The target, a TNase-like domain-containing protein (possibly one domain of it): MYEYKCDITRVVDGDTVDAEIDLGFDIIFKSRIRLYGIDTPESRTSNKDEKARGKLAAKFLSDSILHADNIVVQTKLDKKGKFGRVLGVIVADDVDLNQALIDNYHAVPYTGQSKTLTAQMHQKNKEKLLELGKYEEVTD

The starting binder, a nanobody: EVQLVESGGGLVQAGGSLRLSCAASGSISKPPNMGWYRQAPGKQRVVVASIDLGGTANYSNSVKGRFTISRDNAKNTVYLQMNSLKPEDTAVYYCWLKTLRGEEYWGQGTQVTVSS

The predicted pose of the binder on its target:
């Protein structure tokens, strides 16, 4: 596992960011980072309810990054996936943001399990967000 | 180890205003959510207002337009400005916050009483 200072240039989705990764020796590697081991609701879907929760996840991540003094990416030693993305854990001021998204009901742990199980986990997060008043169901 | 210190409760006449504040102390890391709940006599504790780290606020319908929540991220302090108070706003008001690690903390509560 390698750790690099980085600047997050854009939050693409609740589990995806664009970053400038400092490799040292004045080398900056521009790459998209997929947050390892988690899944967030899709923010680019026609499902209005899922889209709204995806935007909440993205906002949580963006706010956490904006207010952080120091951000590093802990890369997994795996090669880039077929989509040319780095897999990693974003650590902001020594806090694992991948885990923070889970702990705040914006993400679920993801290890490649079925779509059905993943959907059930997201439904439980939705119920928690409703209970906490952080989310209201989207109606037309 | 997080301690929430509330102030600003009391007795006020209908139509009046109060400002609640709650300072978080201890070892916490930029709580993503802070807010206020209230519990009226004989009722369950319900959310009044919440505010996230970026300053986006949410309000219950019963207080929209009358209450304003704000936070000072440098001091980890949350405020509730309560205007146009009504007797139905009478309750114990509880400060709460949620940490990045998902931990929830509650204040001991402060009484707000609105006389008609």
């Amino acid at each position: 596992m390698y750790e690099y200072k980085c600047d997050i240039t854009r939050v693409v989705d609740g589990d995806t960011v664009d970053a400038e990764i400092d490799l040292g020796f004045d080398i900056i590697f521009k790459s998209r980072i997929r947050l390892y081991g988690i899944d967030t609701p899709e923010s680019r879907t026609s499902n209005k309810d899922e889209k709204a929760r995806g935007k909440l996840a993205a906002k949580f991540l963006s706010d956490s990054i904006l207010h952080a003094d120091n951000i590093v990416v802990q890369t997994k030693l795996d090669k880039k996936g077929k989509f040319g993305r780095v897999l990693g854990v974003i650590v902001a001021d020594d806090v694992d943001l991948n885990q923070a998204l889970i702990d705040n009901y914006h993400a679920v742990p993801y290890t490649g399990q079925s779509k059905t199980l993943t959907a059930q986990m997201h439904q439980k997060n939705k119920e928690k967000l409703l209970e906490l008043g952080k989310y209201e169901e989207v109606t037309d | 180890e997080v301690q929430l210190v509330e102030s600003g409760g009391g007795l006020v006449q209908a139509g009046g205003s109060l400002r609640l504040s709650c300072a978080a102390s201890g070892s916490i890391s930029k709580p993503p959510n802070m807010g206020w709940y209230r519990q009226a006599p004989g009722k369950q504790r319900v959310v009044v207002a919440s505010i996230d780290l970026g300053g986006t606020a949410n309000y219950s319908n019963s207080v929209k337009g009358r209450f304003t929540i704000s936070r000072d991220n440098a001091k980890n302090t949350v405020y509730l400005q309560m205007n146009s108070l009504k007797p139905e706003d009478t309750a114990v008001y509880y400060c709460w916050l949620k940490t990045l690690r998902g931990e929830e903390y509650w204040g001991q509560g402060t009484q707000v009483t609105v006389s008609s």

The site is mostly helical. The target offers a hydrophobic patch around Phe60, Val95 and Ala100, with Lys59, Asp63 and His67 along one helix and Asn104, Tyr105, Leu132 and Lys134 forming another part of the surface. All structures and binding effects described here are computed, not measured. Each mutant is built on and compared with the baseline, the best design so far.

## Gly54→His

How would Gly54→His change the interaction with the target? It is predicted to weaken it greatly.

In the baseline, Gly54 in CDR2 hydrogen-bonds through its backbone to the target's Asp63. The mutant cannot be placed reliably on the target, so its contacts are unknown. A backbone this close to the helix may leave no room for a ring.

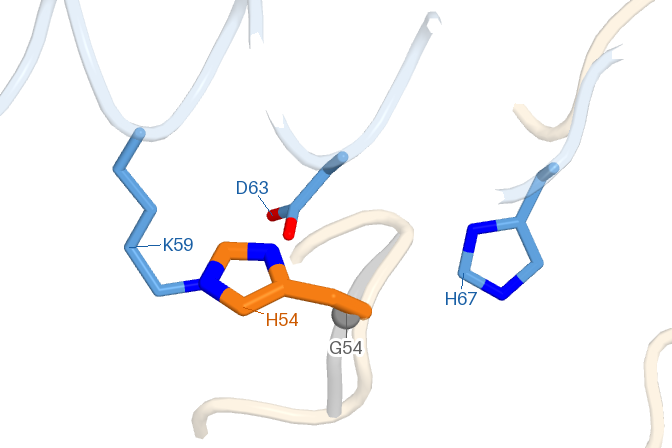
Gly54→His laid onto the baseline's pose near Lys59, Asp63 and His67, with the old residue gray, the new side chain orange and target residues blue. The close-ups each come from a single predicted structure, whose polar contacts are dashed; the description keeps to bonds found in a majority of the models.

## Ser29→Phe

What would you expect Ser29→Phe to do to the strength of binding, if anything? Probably strengthen it, according to the prediction, and this mutant becomes the baseline.

Ser29 in CDR1 only grazes the target's Val95, and phenylalanine finds no lasting partner. Elsewhere, the binder's Trp96 loses contact with the target's Lys134. These contacts do not explain the gain.

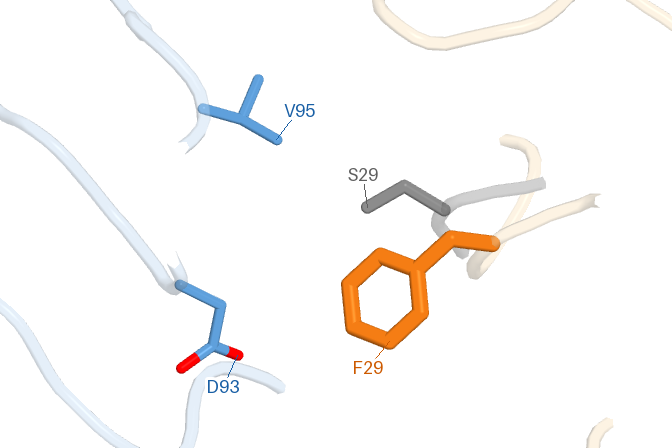
Ser29→Phe, with the target's Asp93 and Val95.

## Lys98→Met

Is the Lys98→Met mutant worse at binding the target than the baseline? No, it is predicted to be far better, and the swap is kept.

Lys98 in CDR3 lies against the target's Asn104 and Tyr105. Methionine keeps both contacts and also reaches Leu132, while the binder's Ser50 gains a hydrogen bond to the backbone of the target's Gly133. A flexible, uncharged chain probably suits the tyrosine and leucine better, and avoids the cost of partly burying a charge.

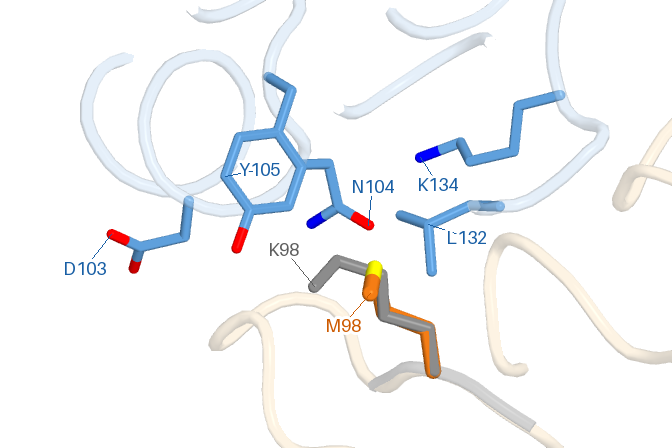
Lys98→Met among the target's Asn104, Tyr105, Leu132 and Lys134.

## Leu53→Arg

Would the Leu53→Arg mutant be a stronger or a weaker candidate for binding the target? Much weaker, it seems from the prediction.

Leu53 in CDR2 rests against the target's Asp63 and His67. Arginine still touches Asp63 but forms no salt bridge with it, and a backbone hydrogen bond replaces the packing against His67. Leucine's nonpolar fit against that ring may be worth more than the new bond.

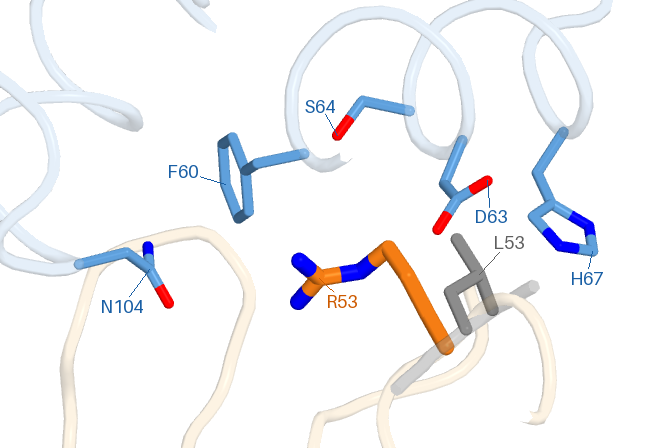
Leu53→Arg, with the target's Phe60, Asp63, Ser64 and His67.

## Thr99→Leu

Can Thr99→Leu be regarded as beneficial for engagement of the target? No, it is computed to be detrimental.

Thr99 in CDR3 makes a backbone hydrogen bond to the target's Asn104, which leucine merely brushes. A salt bridge gained between the binder's Lys30 and the target's Asp93 does not make up the difference. Threonine may help hold the loop in a shape that presents its backbone to the target.

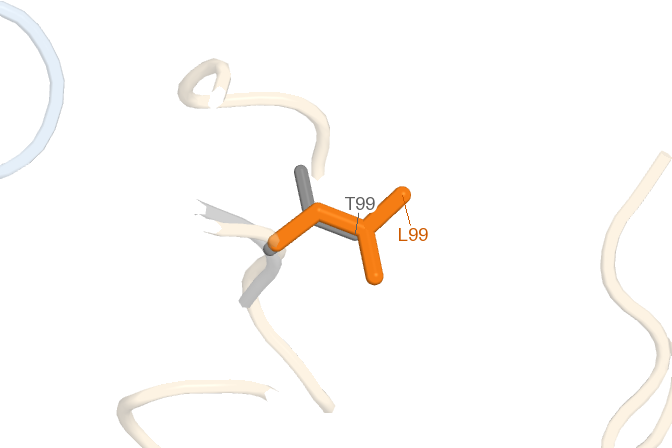
Thr99→Leu, with no target residue near enough to be drawn.

## Asp52→Lys

How would Asp52→Lys alter the interaction with the target? It is expected to weaken it severely.

Asp52 in CDR2 forms a salt bridge with the target's Lys59, although it also sits near the like-charged Asp63. Reversing the charge leaves no dependable model of the complex. The likely reason is that attraction to Lys59 turns into repulsion, outweighing any relief near Asp63.

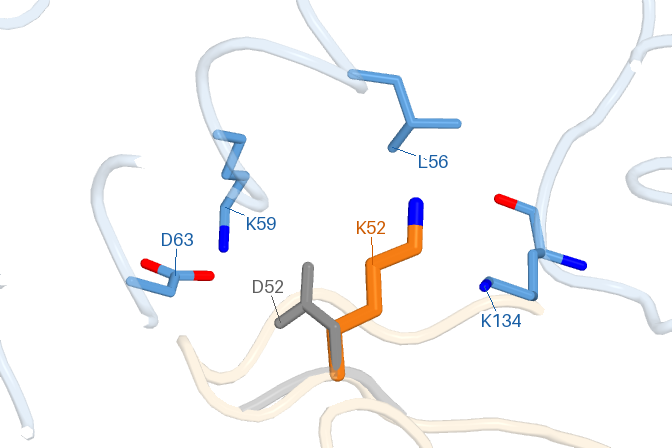
Asp52→Lys laid onto the baseline's pose, near the target's Lys59, Asp63 and Lys134.

## Leu100→Phe

What, if anything, would you expect Leu100→Phe to do to binding strength? The prediction is that it strengthens binding, and the swap joins the baseline.

Leu100 in CDR3 sits on the target's Phe60, Val95 and Ala100, with a backbone hydrogen bond to Asn104. Phenylalanine preserves all of this and extends to Ser64. The binder's Asn33 also gains a hydrogen bond to the target's Asn104, and the binder's Thr56 settles against the target's Lys59. The larger ring probably covers the hydrophobic patch more fully.

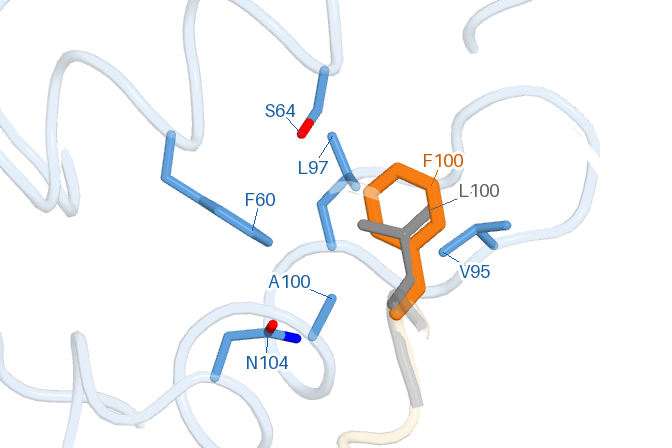
Leu100→Phe among the target's Phe60, Ser64, Val95, Ala100 and Asn104.

## Phe100→Asp

Is the Phe100→Asp mutant worse at binding than the baseline? Yes, it is modelled as far worse.

Aspartate keeps the backbone bond to the target's Asn104 and the contact with Val95, but gives up Phe60, Ser64 and Ala100. The binder's Asn33 and Trp96 also lose their respective links to the target's Lys134 and Leu132. A short, charged side chain presumably covers too little of this nonpolar patch and sheds water for little return.

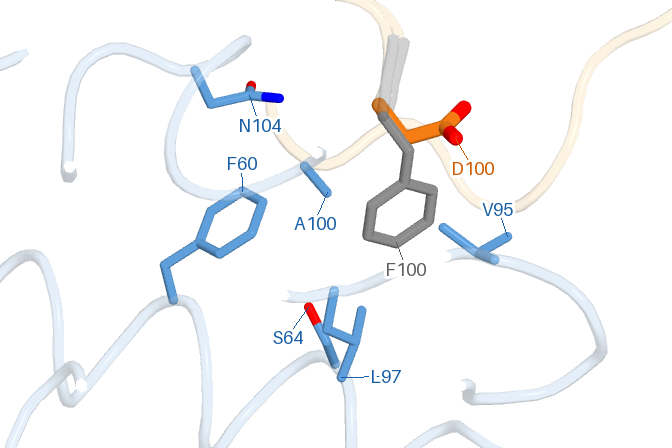
Phe100→Asp among the target's Phe60, Ser64, Val95, Ala100 and Asn104.

## Ile51→Leu

Would Ile51→Leu make a stronger or a weaker candidate for binding? A far weaker one, the prediction suggests.

Ile51 in CDR2 has only a glancing contact with the target's Lys134, and leucine has none that persists. The binder's Thr56 also stops leaning on the target's Lys59. Such small changes hardly explain so large an effect, though isoleucine's shape may support CDR2 from within.

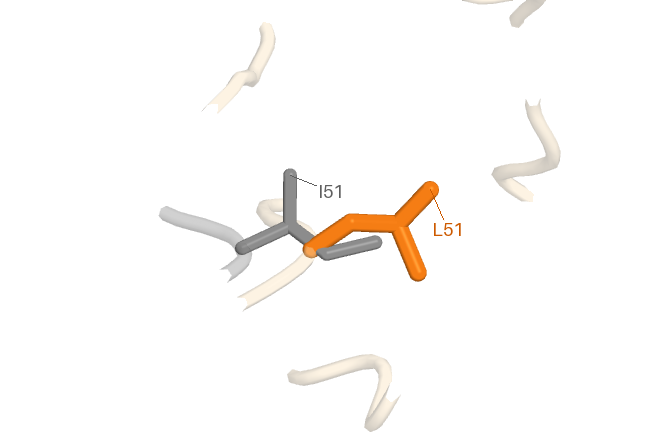
Ile51→Leu, with no target residue close enough to show.

## Gly102→Arg

Can Gly102→Arg be counted as helpful for engaging the target? No, it is predicted to be highly detrimental.

Gly102 in CDR3 skims the target's Asp103 and Asn104. Arginine lies against Asp103 and Tyr105, and hydrogen-bonds to Tyr105 and the backbones of Ile102 and Asp103. However, the binder's Thr56 and Met98 lose their packing against the target's Lys59 and Leu132, and its Thr99 loses the backbone bond to Asn104. The new contacts seem to come at the price of disturbing more valuable ones.

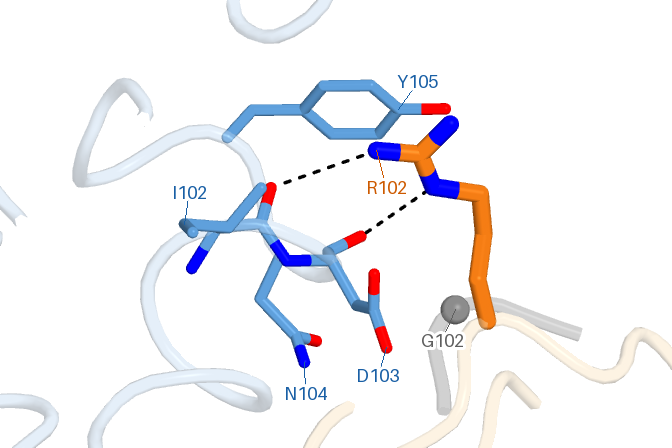
Gly102→Arg, with the target's Ile102, Asp103, Asn104 and Tyr105.

## Gly54→Tyr

How would Gly54→Tyr change the interaction with the target? It would weaken it sharply, as modelled.

The binder's Gly54 holds its backbone against the target's Asp63, whereas the tyrosine mutant has no trustworthy bound arrangement. Histidine behaves the same way, which supports the inference that this spot is too tight for a bulky side chain. The loop may also need backbone angles that glycine adopts most easily.

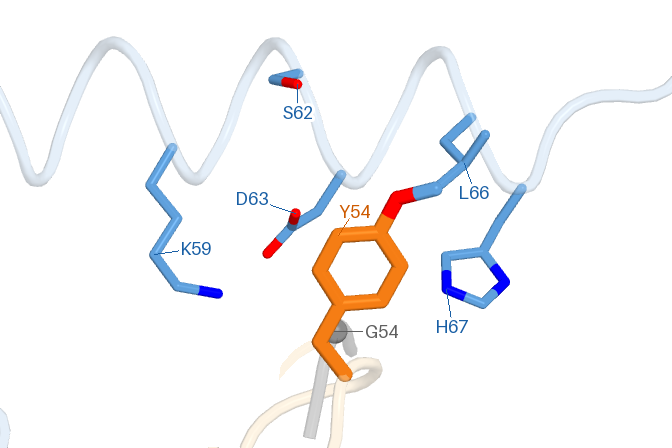
Gly54→Tyr laid onto the baseline's pose, near the target's Lys59, Asp63, Leu66 and His67.

## Asn33→His

What would you expect Asn33→His to do to binding, if anything? Probably weaken it, going by the prediction.

Asn33 in CDR1 hydrogen-bonds to the target's Asn104 and Lys134. Histidine keeps both bonds and presses against Lys134, which also gains contacts with the binder's Ser50 and Trp96. The contacts therefore do not account for the loss, although the smaller amide may bridge its partners with better geometry.

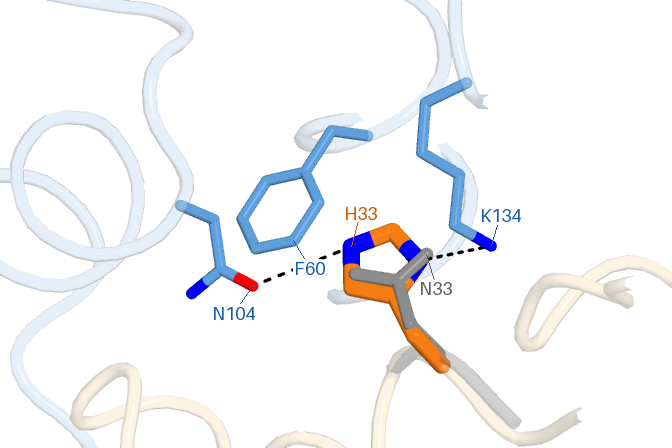
Asn33→His, with the target's Phe60, Asn104 and Lys134.

## Asn58→Asp

Is the Asn58→Asp mutant worse at binding than the baseline? No, it is predicted to be about equivalent, and the baseline keeps asparagine.

Asn58 in CDR2 lightly touches the target's Gly133 and Lys134. Aspartate lies against Lys134 and forms a salt bridge with it, and the binder's Ser50 gains a hydrogen bond to the same lysine. Competition from water may leave this charge pair with little net benefit.

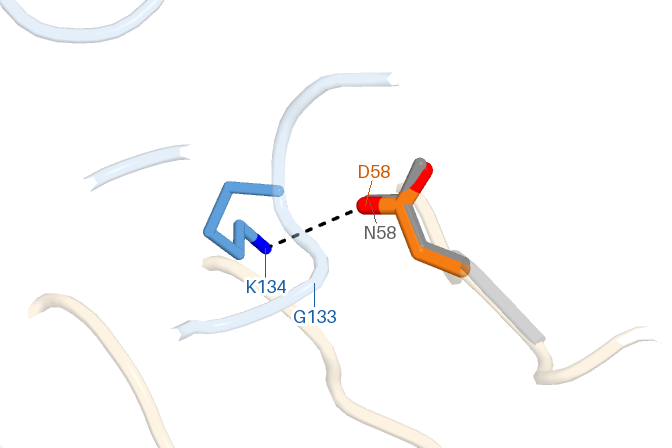
Asn58→Asp, with the target's Gly133 and Lys134.

## Leu53→Val

Would the Leu53→Val mutant be a stronger or a weaker candidate for binding? Far weaker, by the computed result.

The binder's Leu53 spans the target's Asp63 and His67, but with valine no convincing placement emerges. Valine is also hydrophobic, yet it is shorter and branches next to the backbone, so it may lack the reach or shape this surface needs.

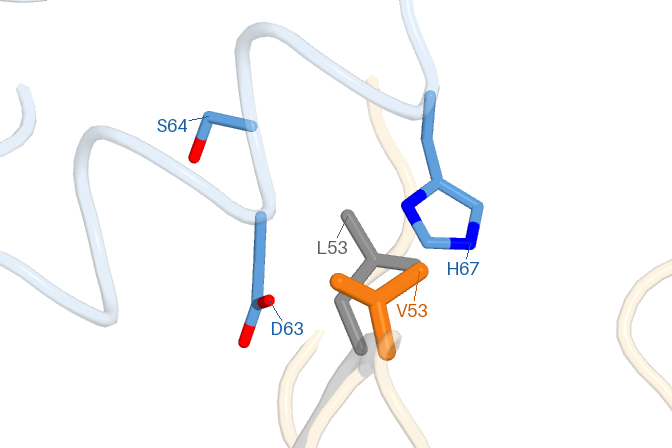
Leu53→Val laid onto the baseline's pose, near the target's Asp63, Ser64 and His67.

## Met98→His

Can Met98→His be regarded as beneficial for engaging the target? No, its predicted effect is detrimental.

Like methionine, histidine contacts the target's Asn104 and Tyr105, but it exchanges Leu132 for packing and a hydrogen bond with Lys134. The binder's Asn33 also loses its bond to Asn104. Both lysine and histidine miss Leu132 and fare worse than methionine, suggesting that this nonpolar contact matters.

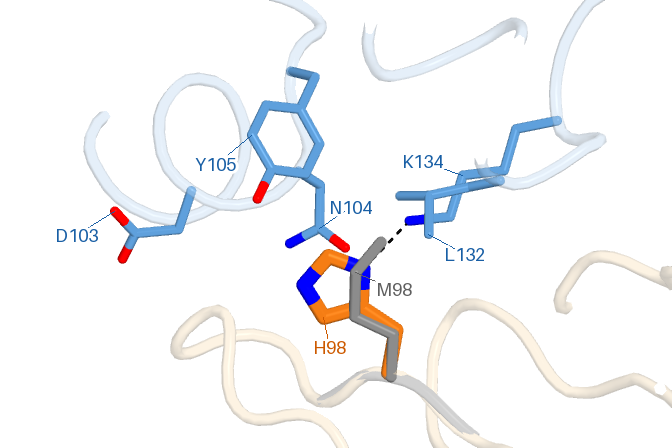
Met98→His among the target's Asn104, Tyr105, Leu132 and Lys134.

## Leu53→Ile

How would Leu53→Ile affect the interaction with the target? It is predicted to weaken it.

Isoleucine retains leucine's contacts with the target's Asp63 and His67, but the binder's neighbouring Gly54 loses its backbone bond to Asp63. Branching close to the backbone may nudge the loop aside. The penalty is smaller than with valine or arginine, perhaps because isoleucine matches leucine in both size and nonpolar character.

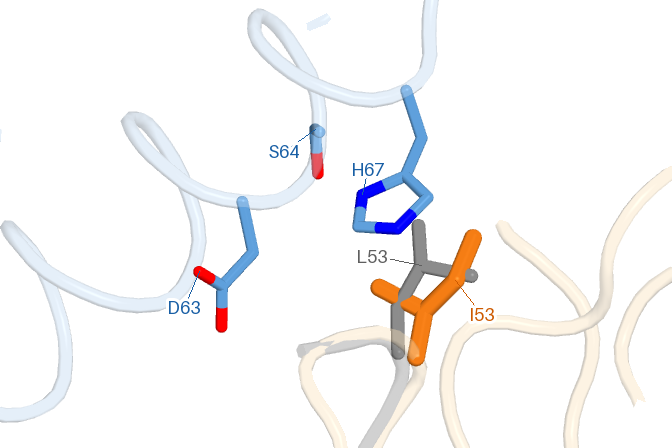
Leu53→Ile, with the target's Asp63, Ser64 and His67.

## Asp52→Arg

What would you expect Asp52→Arg to do to the strength of binding? The prediction points to a large drop.

The swap removes the binder's acidic partner for the target's Lys59, and the mutant's position on the target is too uncertain to read contacts from. As with lysine, a long, positive side chain seems unwelcome here, although charge and size cannot be separated.

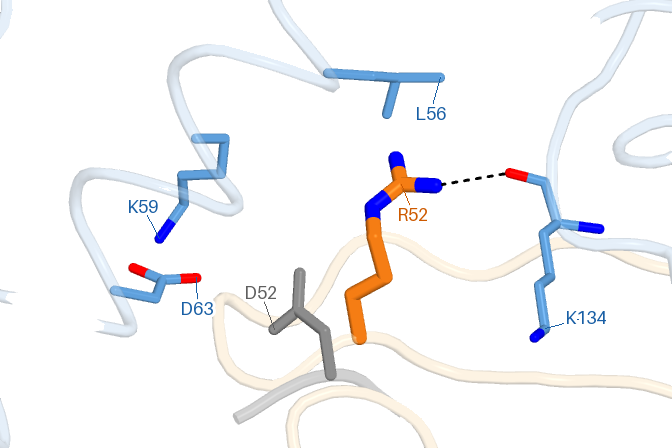
Asp52→Arg laid onto the baseline's pose, near the target's Lys59, Asp63 and Lys134.

## What this target wants

The best design is Ser29→Phe/Lys98→Met/Leu100→Phe. It is predicted to bind far better than the starting nanobody, and its interface is modelled with confidence.

Its sequence: EVQLVESGGGLVQAGGSLRLSCAASGSIFKPPNMGWYRQAPGKQRVVVASIDLGGTANYSNSVKGRFTISRDNAKNTVYLQMNSLKPEDTAVYYCWLMTFRGEEYWGQGTQVTVSS

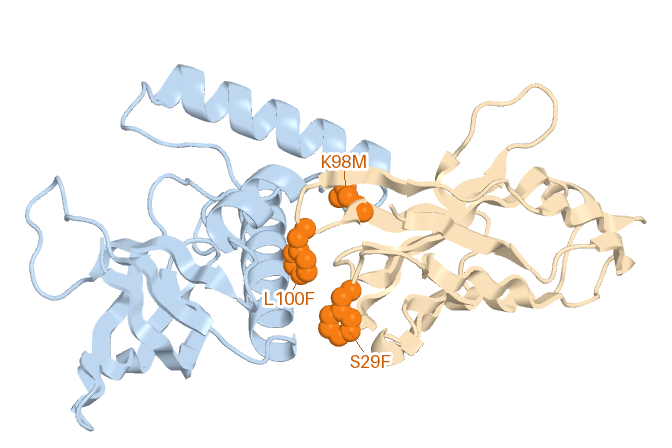
The whole final complex, with the target pale blue, the binder pale orange and the side chains that differ from the start as orange spheres.

In the binder's CDR3, the predictions favor hydrophobic side chains at two positions: flexible Met98 against the target's Tyr105 and Leu132, and aromatic Phe100 on the target's Phe60, Val95 and Ala100. They also favor keeping the binder's Thr99, whose backbone bonds to the target's Asn104, and its small Gly102.

In CDR2, they favor acidic Asp52 for the target's Lys59, nonpolar Leu53 for the target's Asp63 and His67, and Gly54 for a close backbone approach. In CDR1, compact, polar Asn33 links the target's Asn104 and Lys134. The binder's Phe29 and Ile51 are preferred too, for reasons the contacts leave unclear.

The predictions argue against a long, positive residue at binder position 52, a ring at 54, a charged or polar residue at 98, and an acid at 100. Even conservative swaps at 51 and 53 are disfavored, as is arginine at 102, whose added contacts come with the loss of established ones.